# Designing a minibinder against 2-aminomuconate deaminase

The target, 2-aminomuconate deaminase from Burkholderiaceae: MDTSDALPAGGHYNKWRVVGDLMFFAGQVPRDDDRKILGETLEEQTVATIRNVQKVLQSAGCDLKDLVQIRAYLADPSDFSRFNSVYAEVMGEIRPPRTMISCQLNGVLVEIDGVAAKPSV

The starting binder, 70 residues long: SIIEEGERLLKNNVPKSTAKAFIKRGKKIVAKLKEELKISSEGREEKLELKKSLTRKIVVLQFKYDIPSN

In silico complex, binder last:
Amino acid sequence: MDTSDALPAGGHYNKWRVVGDLMFFAGQVPRDDDRKILGETLEEQTVATIRNVQKVLQSAGCDLKDLVQIRAYLADPSDFSRFNSVYAEVMGEIRPPRTMISCQLNGVLVEIDGVAAKPSV
Amino acid sequence: SIIEEGERLLKNNVPKSTAKAFIKRGKKIVAKLKEELKISSEGREEKLELKKSLTRKIVVLQFKYDIPSN
Repeated sequence: MDTSDALPAGGHYNKWRVVGDLMFFAGQVPRDDDRKILGETLEEQTVATIRNVQKVLQSAGCDLKDLVQIRAYLADPSDFSRFNSVYAEVMGEIRPPRTMISCQLNGVLVEIDGVAAKPSV
Repeated sequence: SIIEEGERLLKNNVPKSTAKAFIKRGKKIVAKLKEELKISSEGREEKLELKKSLTRKIVVLQFKYDIPSN
């Protein structure tokens, strides 16, 4: 199960899985299909990551508006304010519950995973 | 200003070609600022802030108008 826009899995795991009406997606990072980092700045990488989240959601018939929870992982806690600012600008009225922590990441500044609720139909 | 122009494109719905044209022009300005920052400290603080703000506008607009970032 692969879409041209979603990143391939980087190890032994599914990119997403559905349980009932809930769609769980693996952590998305600011990388392209060749695993090259997209963007130099925190802001660039945040937008690229949200775009990759959108792509994995769309591969399961969901979109950003369907998010019911996300977790954001930042490599540098000093980036929290900058992340919040650009995240709000991109997400607009879409405000899922969010946990945000800092931790060591594999070469990127930001990673996002989460859960969406599949649209009724 | 170019930042104000970017804000208008974010607030309004314009043709994708208009957003593409802004992004192309914005990227040229960012590239020019990068080179100027390498060779001179003149106006360094203002140039860094403009580069940062414009880069942010470009990527947010690419997201809004579904324009590739590569």

The binder lays its third helix against a mostly helical site. Target residues Val47, Ile50, Val86 and Val90 provide hydrophobic surface, bordered by acidic Glu43, Glu44 and Glu89 and basic Arg51 and Arg82. Target Glu40 and Thr41 lie in a nearby loop.

None of these binders has been made or tested, so every structure and outcome is computed rather than measured. Each round mutates the baseline, the best binder so far, and is compared with it.

## The hydrophobic patch and target Glu89

Round 1. Do Phe63 to Trp and Asp66 to Gln make a stronger or a weaker binder?

Prediction: A much weaker one. In the baseline, Phe63 on helix 3 rests against target Val47, Ile50, Arg51 and Val90, while Asp66, in the following loop, forms a salt bridge with target Arg51. The variant has no reliable pose. Tryptophan may be too bulky, and glutamine gives up the charge, but this round cannot separate the two effects.

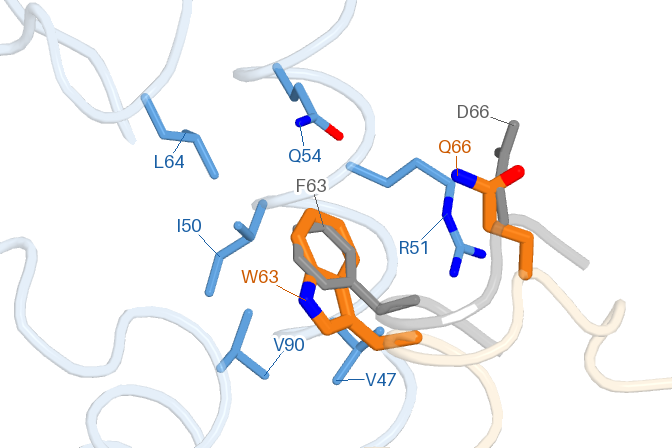
Phe63 to Trp and Asp66 to Gln near target Val47, Ile50, Arg51 and Val90, with old side chains gray, new ones orange and target residues blue. Only one of the repeated predictions is pictured each time, with dashes for its possible hydrogen bonds; only those that persist from model to model count as bonds in the text.

Round 2. Is Leu10 to Tyr an upgrade?

Prediction: No, a downgrade. Leu10 reaches from helix 1 to touch target Glu89. With tyrosine the model finds no convincing placement, perhaps because a large, rigid ring fits poorly there.

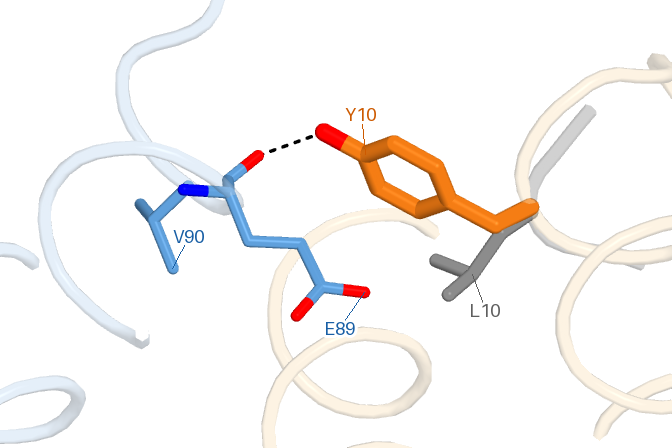
Leu10 to Tyr beside target Glu89 and Val90.

Round 3. Consider Arg56 to Glu. Does it raise, lower or preserve binding?

Prediction: It lowers it. Arg56, on helix 3, hydrogen-bonds to target Ser85, lies against that residue and Val86, and forms a salt bridge with target Glu89. Glutamate probably turns that attraction into repulsion, and no dependable pose remains.

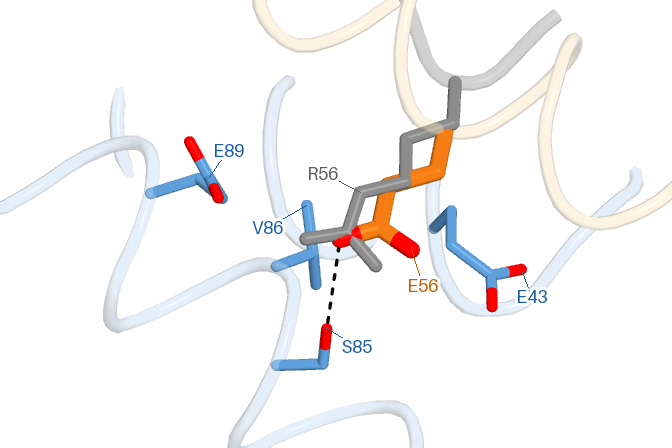
Arg56 to Glu among target Glu43, Ser85, Val86 and Glu89.

Round 4. Would Phe63 to Ser be worth keeping?

Prediction: No, binding declines sharply, and the binder's placement becomes uncertain. This mutation comes alone, so it shows that position 63 matters in itself. Small, polar serine presumably cannot cover the hydrophobic patch as the ring does.

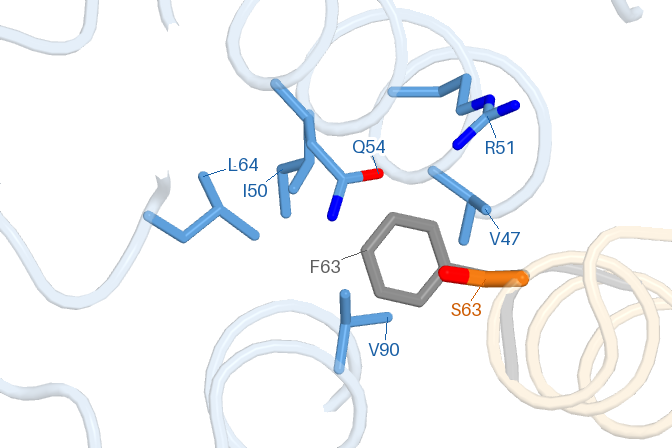
Phe63 to Ser near target Val47, Ile50, Arg51 and Val90, with the variant laid onto the earlier design's pose.

Round 5. If built, would a variant with Glu7 to Asp and Phe63 to Val beat the baseline?

Prediction: Probably not; it falls far short. Glu7, on helix 1, sits near the like charge of target Glu89, and aspartate keeps that charge. Valine is hydrophobic but lacks phenylalanine's reach. No clear pose emerges, and round 4 makes position 63 the likelier cause.

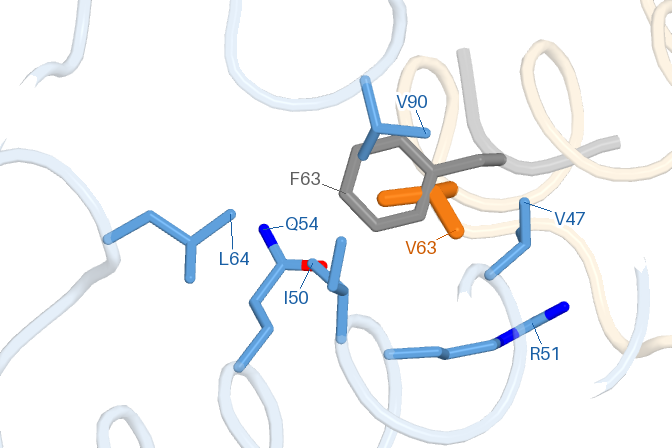
Phe63 to Val near target Val47, Ile50, Arg51 and Val90.

## Along helix 3 and away from the site

Round 6. With Gly43 to Asn and Lys52 to Tyr, is the binder stronger or weaker?

Prediction: Much stronger, and it becomes the baseline. Lys52, on helix 3, holds a positive charge close to target Arg82, whereas neutral Tyr52 lies against that arginine. Binder loop position 43 makes no lasting contact before or after. Swapping repulsion for packing plausibly explains the gain, though neither mutation is tried alone.

Other contacts shift too. Binder Arg56 loses its hydrogen bonds to target Ser85 but now also leans on target Glu89. Binder Val59 gains contact with target Glu43, and binder Thr55 leaves target Glu44.

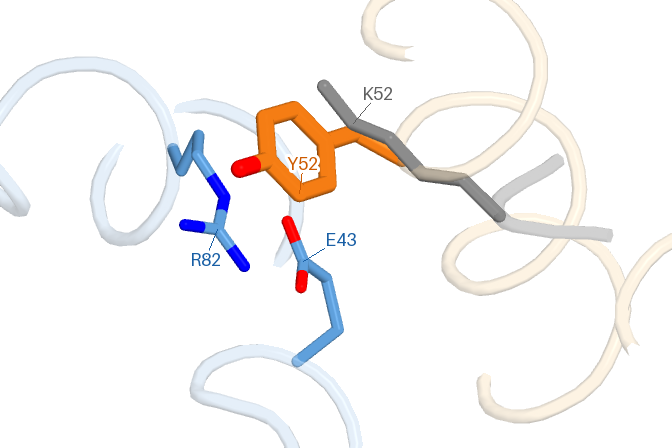
Lys52 to Tyr beside target Glu43 and Arg82.

Round 7. Is Val59 to Gln with Asp66 to Ala an upgrade?

Prediction: No, a large downgrade. Val59, on helix 3, nestles against target Glu43, Glu44 and Val47. Glutamine is longer and polar, while alanine at 66 cannot pair with target Arg51. Either change could contribute to the loss of a reliable pose.

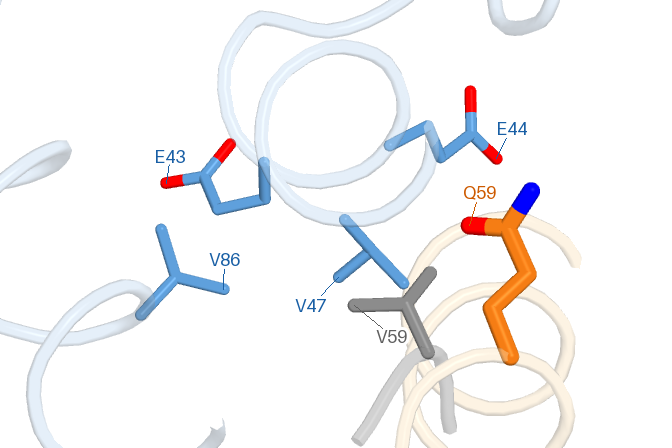
Val59 to Gln among target Glu43, Glu44, Val47 and Val86.

Round 8. What does Ala21 to Ser do to binding?

Prediction: It roughly preserves it. Neither residue at this helix 2 position keeps contact with the target, so an unchanged result is unsurprising. The baseline retains alanine.

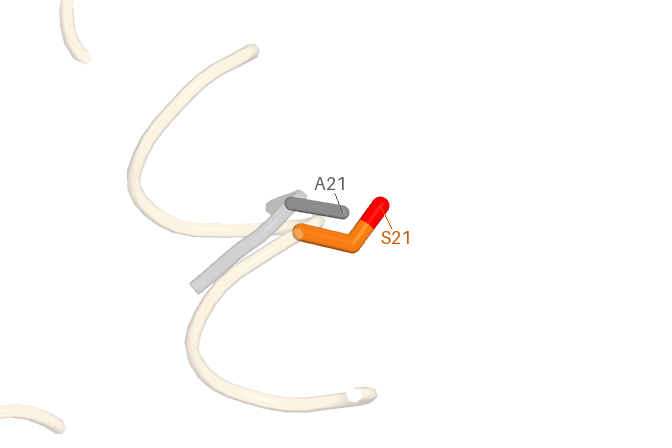
Ala21 to Ser, with no target residue close enough to draw.

Round 9. If Val60 to Leu were adopted, would it be worth keeping?

Prediction: No, binding drops steeply. Val60, on helix 3, sits against target Glu89, and the leucine variant cannot be placed with any certainty. Both side chains are hydrophobic, which suggests that leucine's extra length or different branching is the problem.

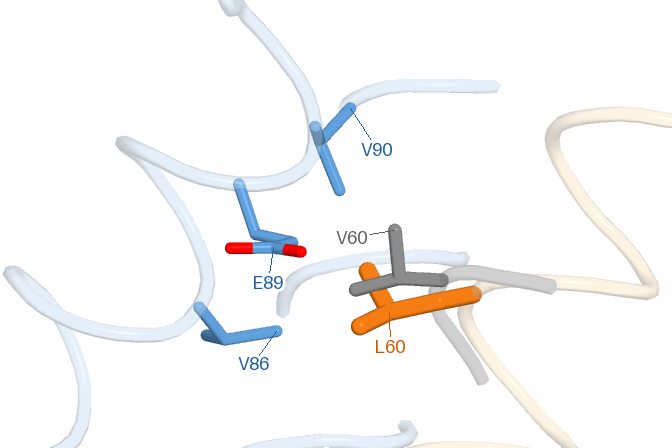
Val60 to Leu beside target Val86, Glu89 and Val90.

## The salt bridges and their neighbors

Round 10. Would Glu45 to Lys with Asp66 to Gly outperform the baseline?

Prediction: Probably not; they are about even, so neither mutation is kept. Position 45, on helix 3, has no steady target contact with either charge. Gly66 gives up the salt bridge to target Arg51. That bridge therefore looks dispensable, which points toward positions 63 and 59 as the causes in rounds 1 and 7.

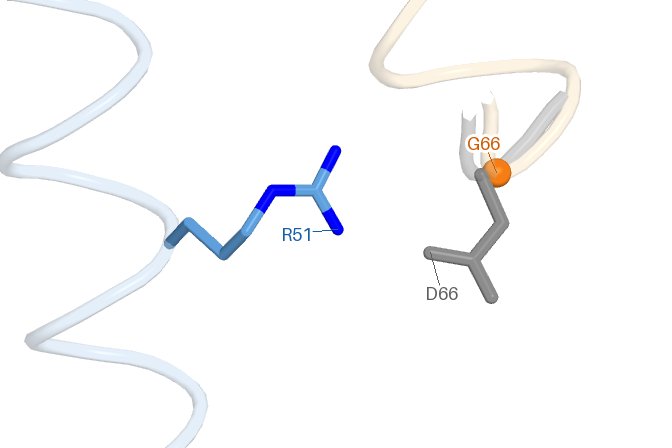
Asp66 to Gly near target Arg51.

Round 11. Do Arg56 to His and Asp66 to Glu give a stronger or a weaker binder?

Prediction: A weaker one. His56 still touches target Ser85 and Val86, but offers target Glu89 a hydrogen bond in place of a salt bridge. Glu66 loses hold of target Arg51, and binder Thr55 regains target Glu44. Given round 10, replacing arginine with a shorter, mostly neutral side chain is the likelier cost.

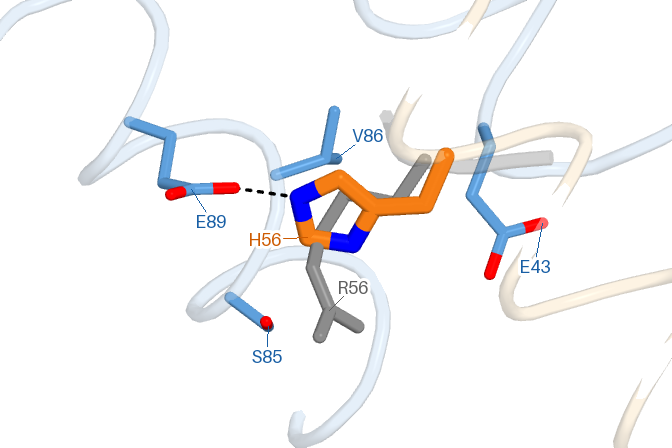
Arg56 to His among target Glu43, Ser85, Val86 and Glu89.

Round 12. Is Lys34 to Asn with Val59 to Asn an upgrade?

Prediction: No, a severe downgrade. Lys34, on helix 2, forms a salt bridge with target Glu40 that asparagine cannot make. Asn59 puts a polar group where valine meets target Val47. The pose becomes unreliable, and either mutation may be responsible.

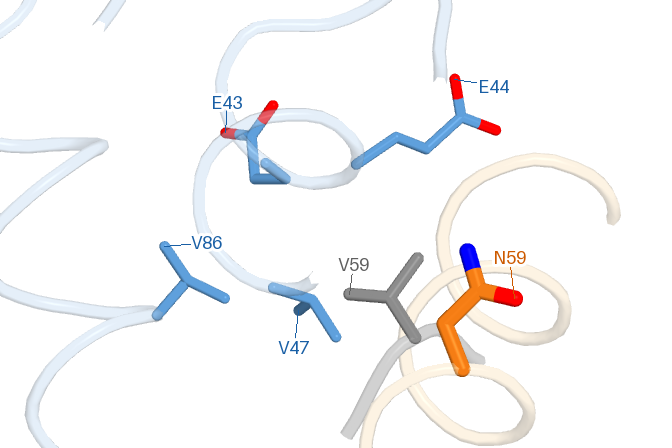
Val59 to Asn among target Glu43, Glu44, Val47 and Val86.

## Around target Thr41 and the flanking helices

Round 13. Consider Lys51 to Phe. Does binding rise, fall or hold?

Prediction: It rises, and this variant becomes the baseline. Binder Lys51, on helix 3, has no steady partner, while Phe51 settles against target Thr41. The ring appears to extend the interface onto the target's loop.

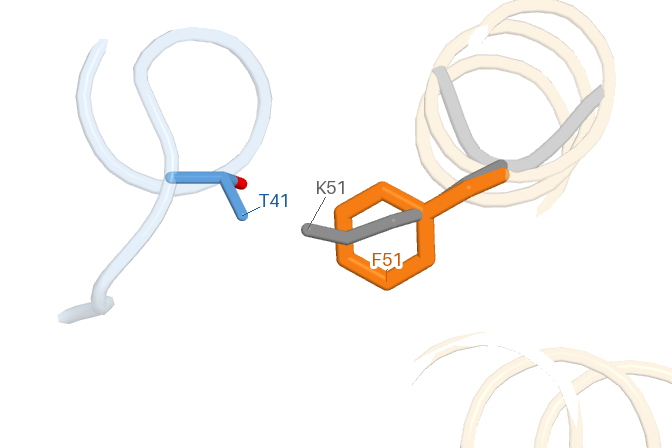
Lys51 to Phe beside target Thr41.

Round 14. Would Arg44 to Tyr with Arg56 to Glu be worth adopting?

Prediction: No, binding declines greatly, and the binder takes a different pose. Binder Arg44, on helix 3, has no regular contact, while Tyr44 hydrogen-bonds to target Gln58. Glu56 loses arginine's bridge to target Glu89 and instead lies against target Val47 and the like-charged Glu44. As in round 3, an acid at 56 seems ill suited to this acidic neighborhood.

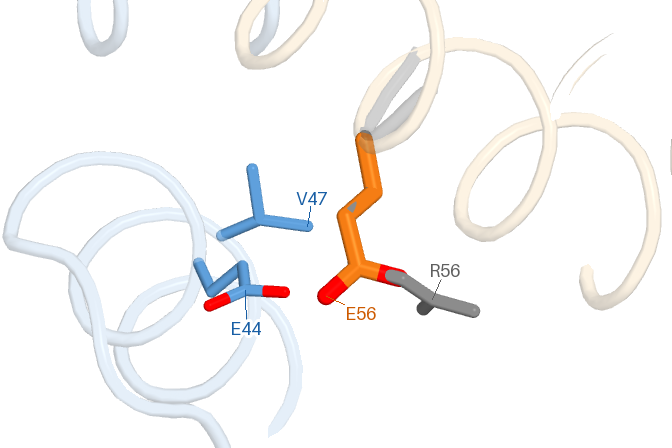
Arg56 to Glu near target Glu44 and Val47, with the old binder laid onto the new pose.

Round 15. Assuming a variant with Glu7 to Ser and Leu54 to Ala were built, would it beat the baseline?

Prediction: Most likely, yes, and both mutations carry forward. Neither position 7 on helix 1 nor position 54 on helix 3 keeps a target contact before or after, so the contacts do not explain the gain.

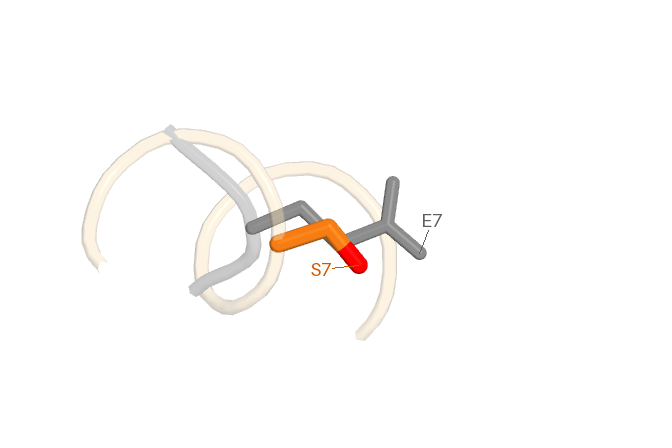
Glu7 to Ser, with no target residue close enough to draw.

Round 16. Is the binder stronger or weaker with Leu10 to Phe and Val59 to Ile?

Prediction: Far weaker, without a dependable pose. Leu10 only grazes target Glu89, while Val59 fits against target Glu43, Glu44 and Val47. Both mutations add bulk, so crowding is plausible at either position, and the ring at 10 echoes round 2.

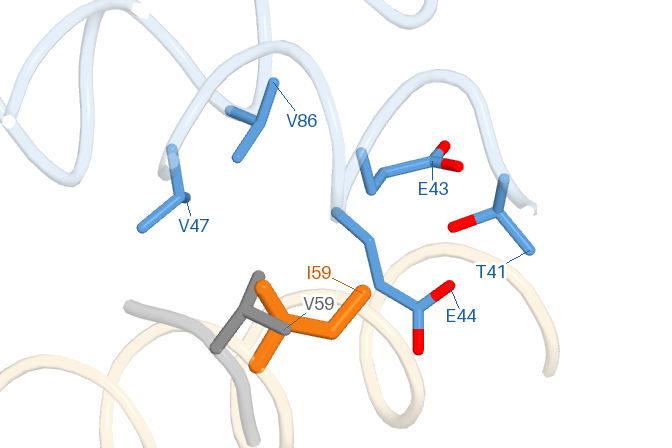
Val59 to Ile among target Thr41, Glu43, Glu44, Val47 and Val86.

Round 17. Is Tyr52 to Asn with Gln62 to Arg an upgrade?

Prediction: No, a major downgrade, with no clear placement. Asparagine probably cannot match tyrosine's reach across target Glu43 and Arg82. Gln62, on helix 3, brushes target Arg51, so arginine there could add repulsion. The two effects cannot be told apart.

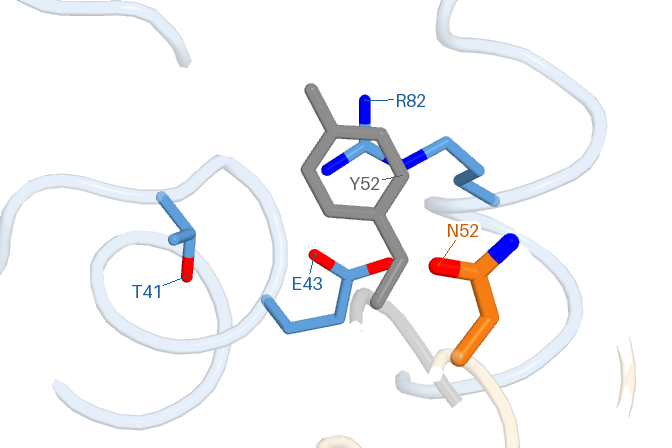
Tyr52 to Asn near target Thr41, Glu43 and Arg82.

## What the target wants

The best design comes from round 15 and is predicted to bind far better than the start. It carries Glu7 to Ser, Gly43 to Asn, Lys51 to Phe, Lys52 to Tyr and Leu54 to Ala.

Its sequence: SIIEEGSRLLKNNVPKSTAKAFIKRGKKIVAKLKEELKISSENREEKLELFYSATRKIVVLQFKYDIPSN

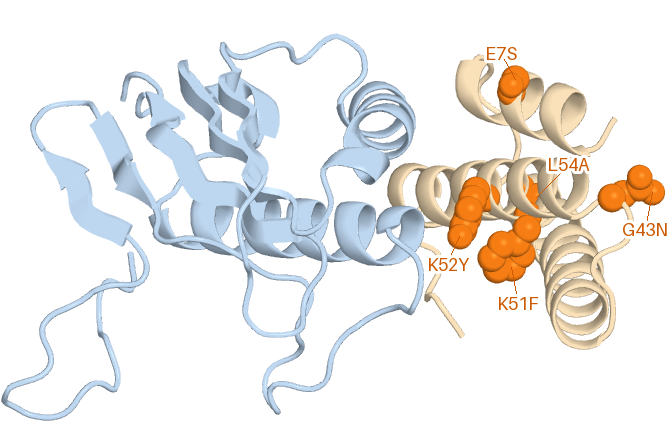
The final complex, with the target pale blue, the binder pale orange and side chains that differ from the start as orange spheres.

The predictions favor an interface carried by binder helix 3, with closely fitted hydrophobic side chains. Phe63 covers the patch around target Val47, Ile50 and Val90. Compact valines suit positions 59 and 60, although every change at 59 comes with a second mutation.

At the edges, they favor aromatic rings: Phe51 against target Thr41, and Tyr52 against target Glu43 and Arg82. Position 56 does best with a long, positive side chain that pairs with target Glu89. Binder Lys57 also bridges to target Glu89, and binder Lys34 to target Glu40, though neither is tested alone. The bridge from binder Asp66 appears optional.

The predictions argue against an acid at binder position 56, a small residue at 63, added bulk at 60 and an aromatic ring at 10. Less directly, they discourage larger or polar residues at 59, tryptophan at 63 and positive charges facing the target's arginines.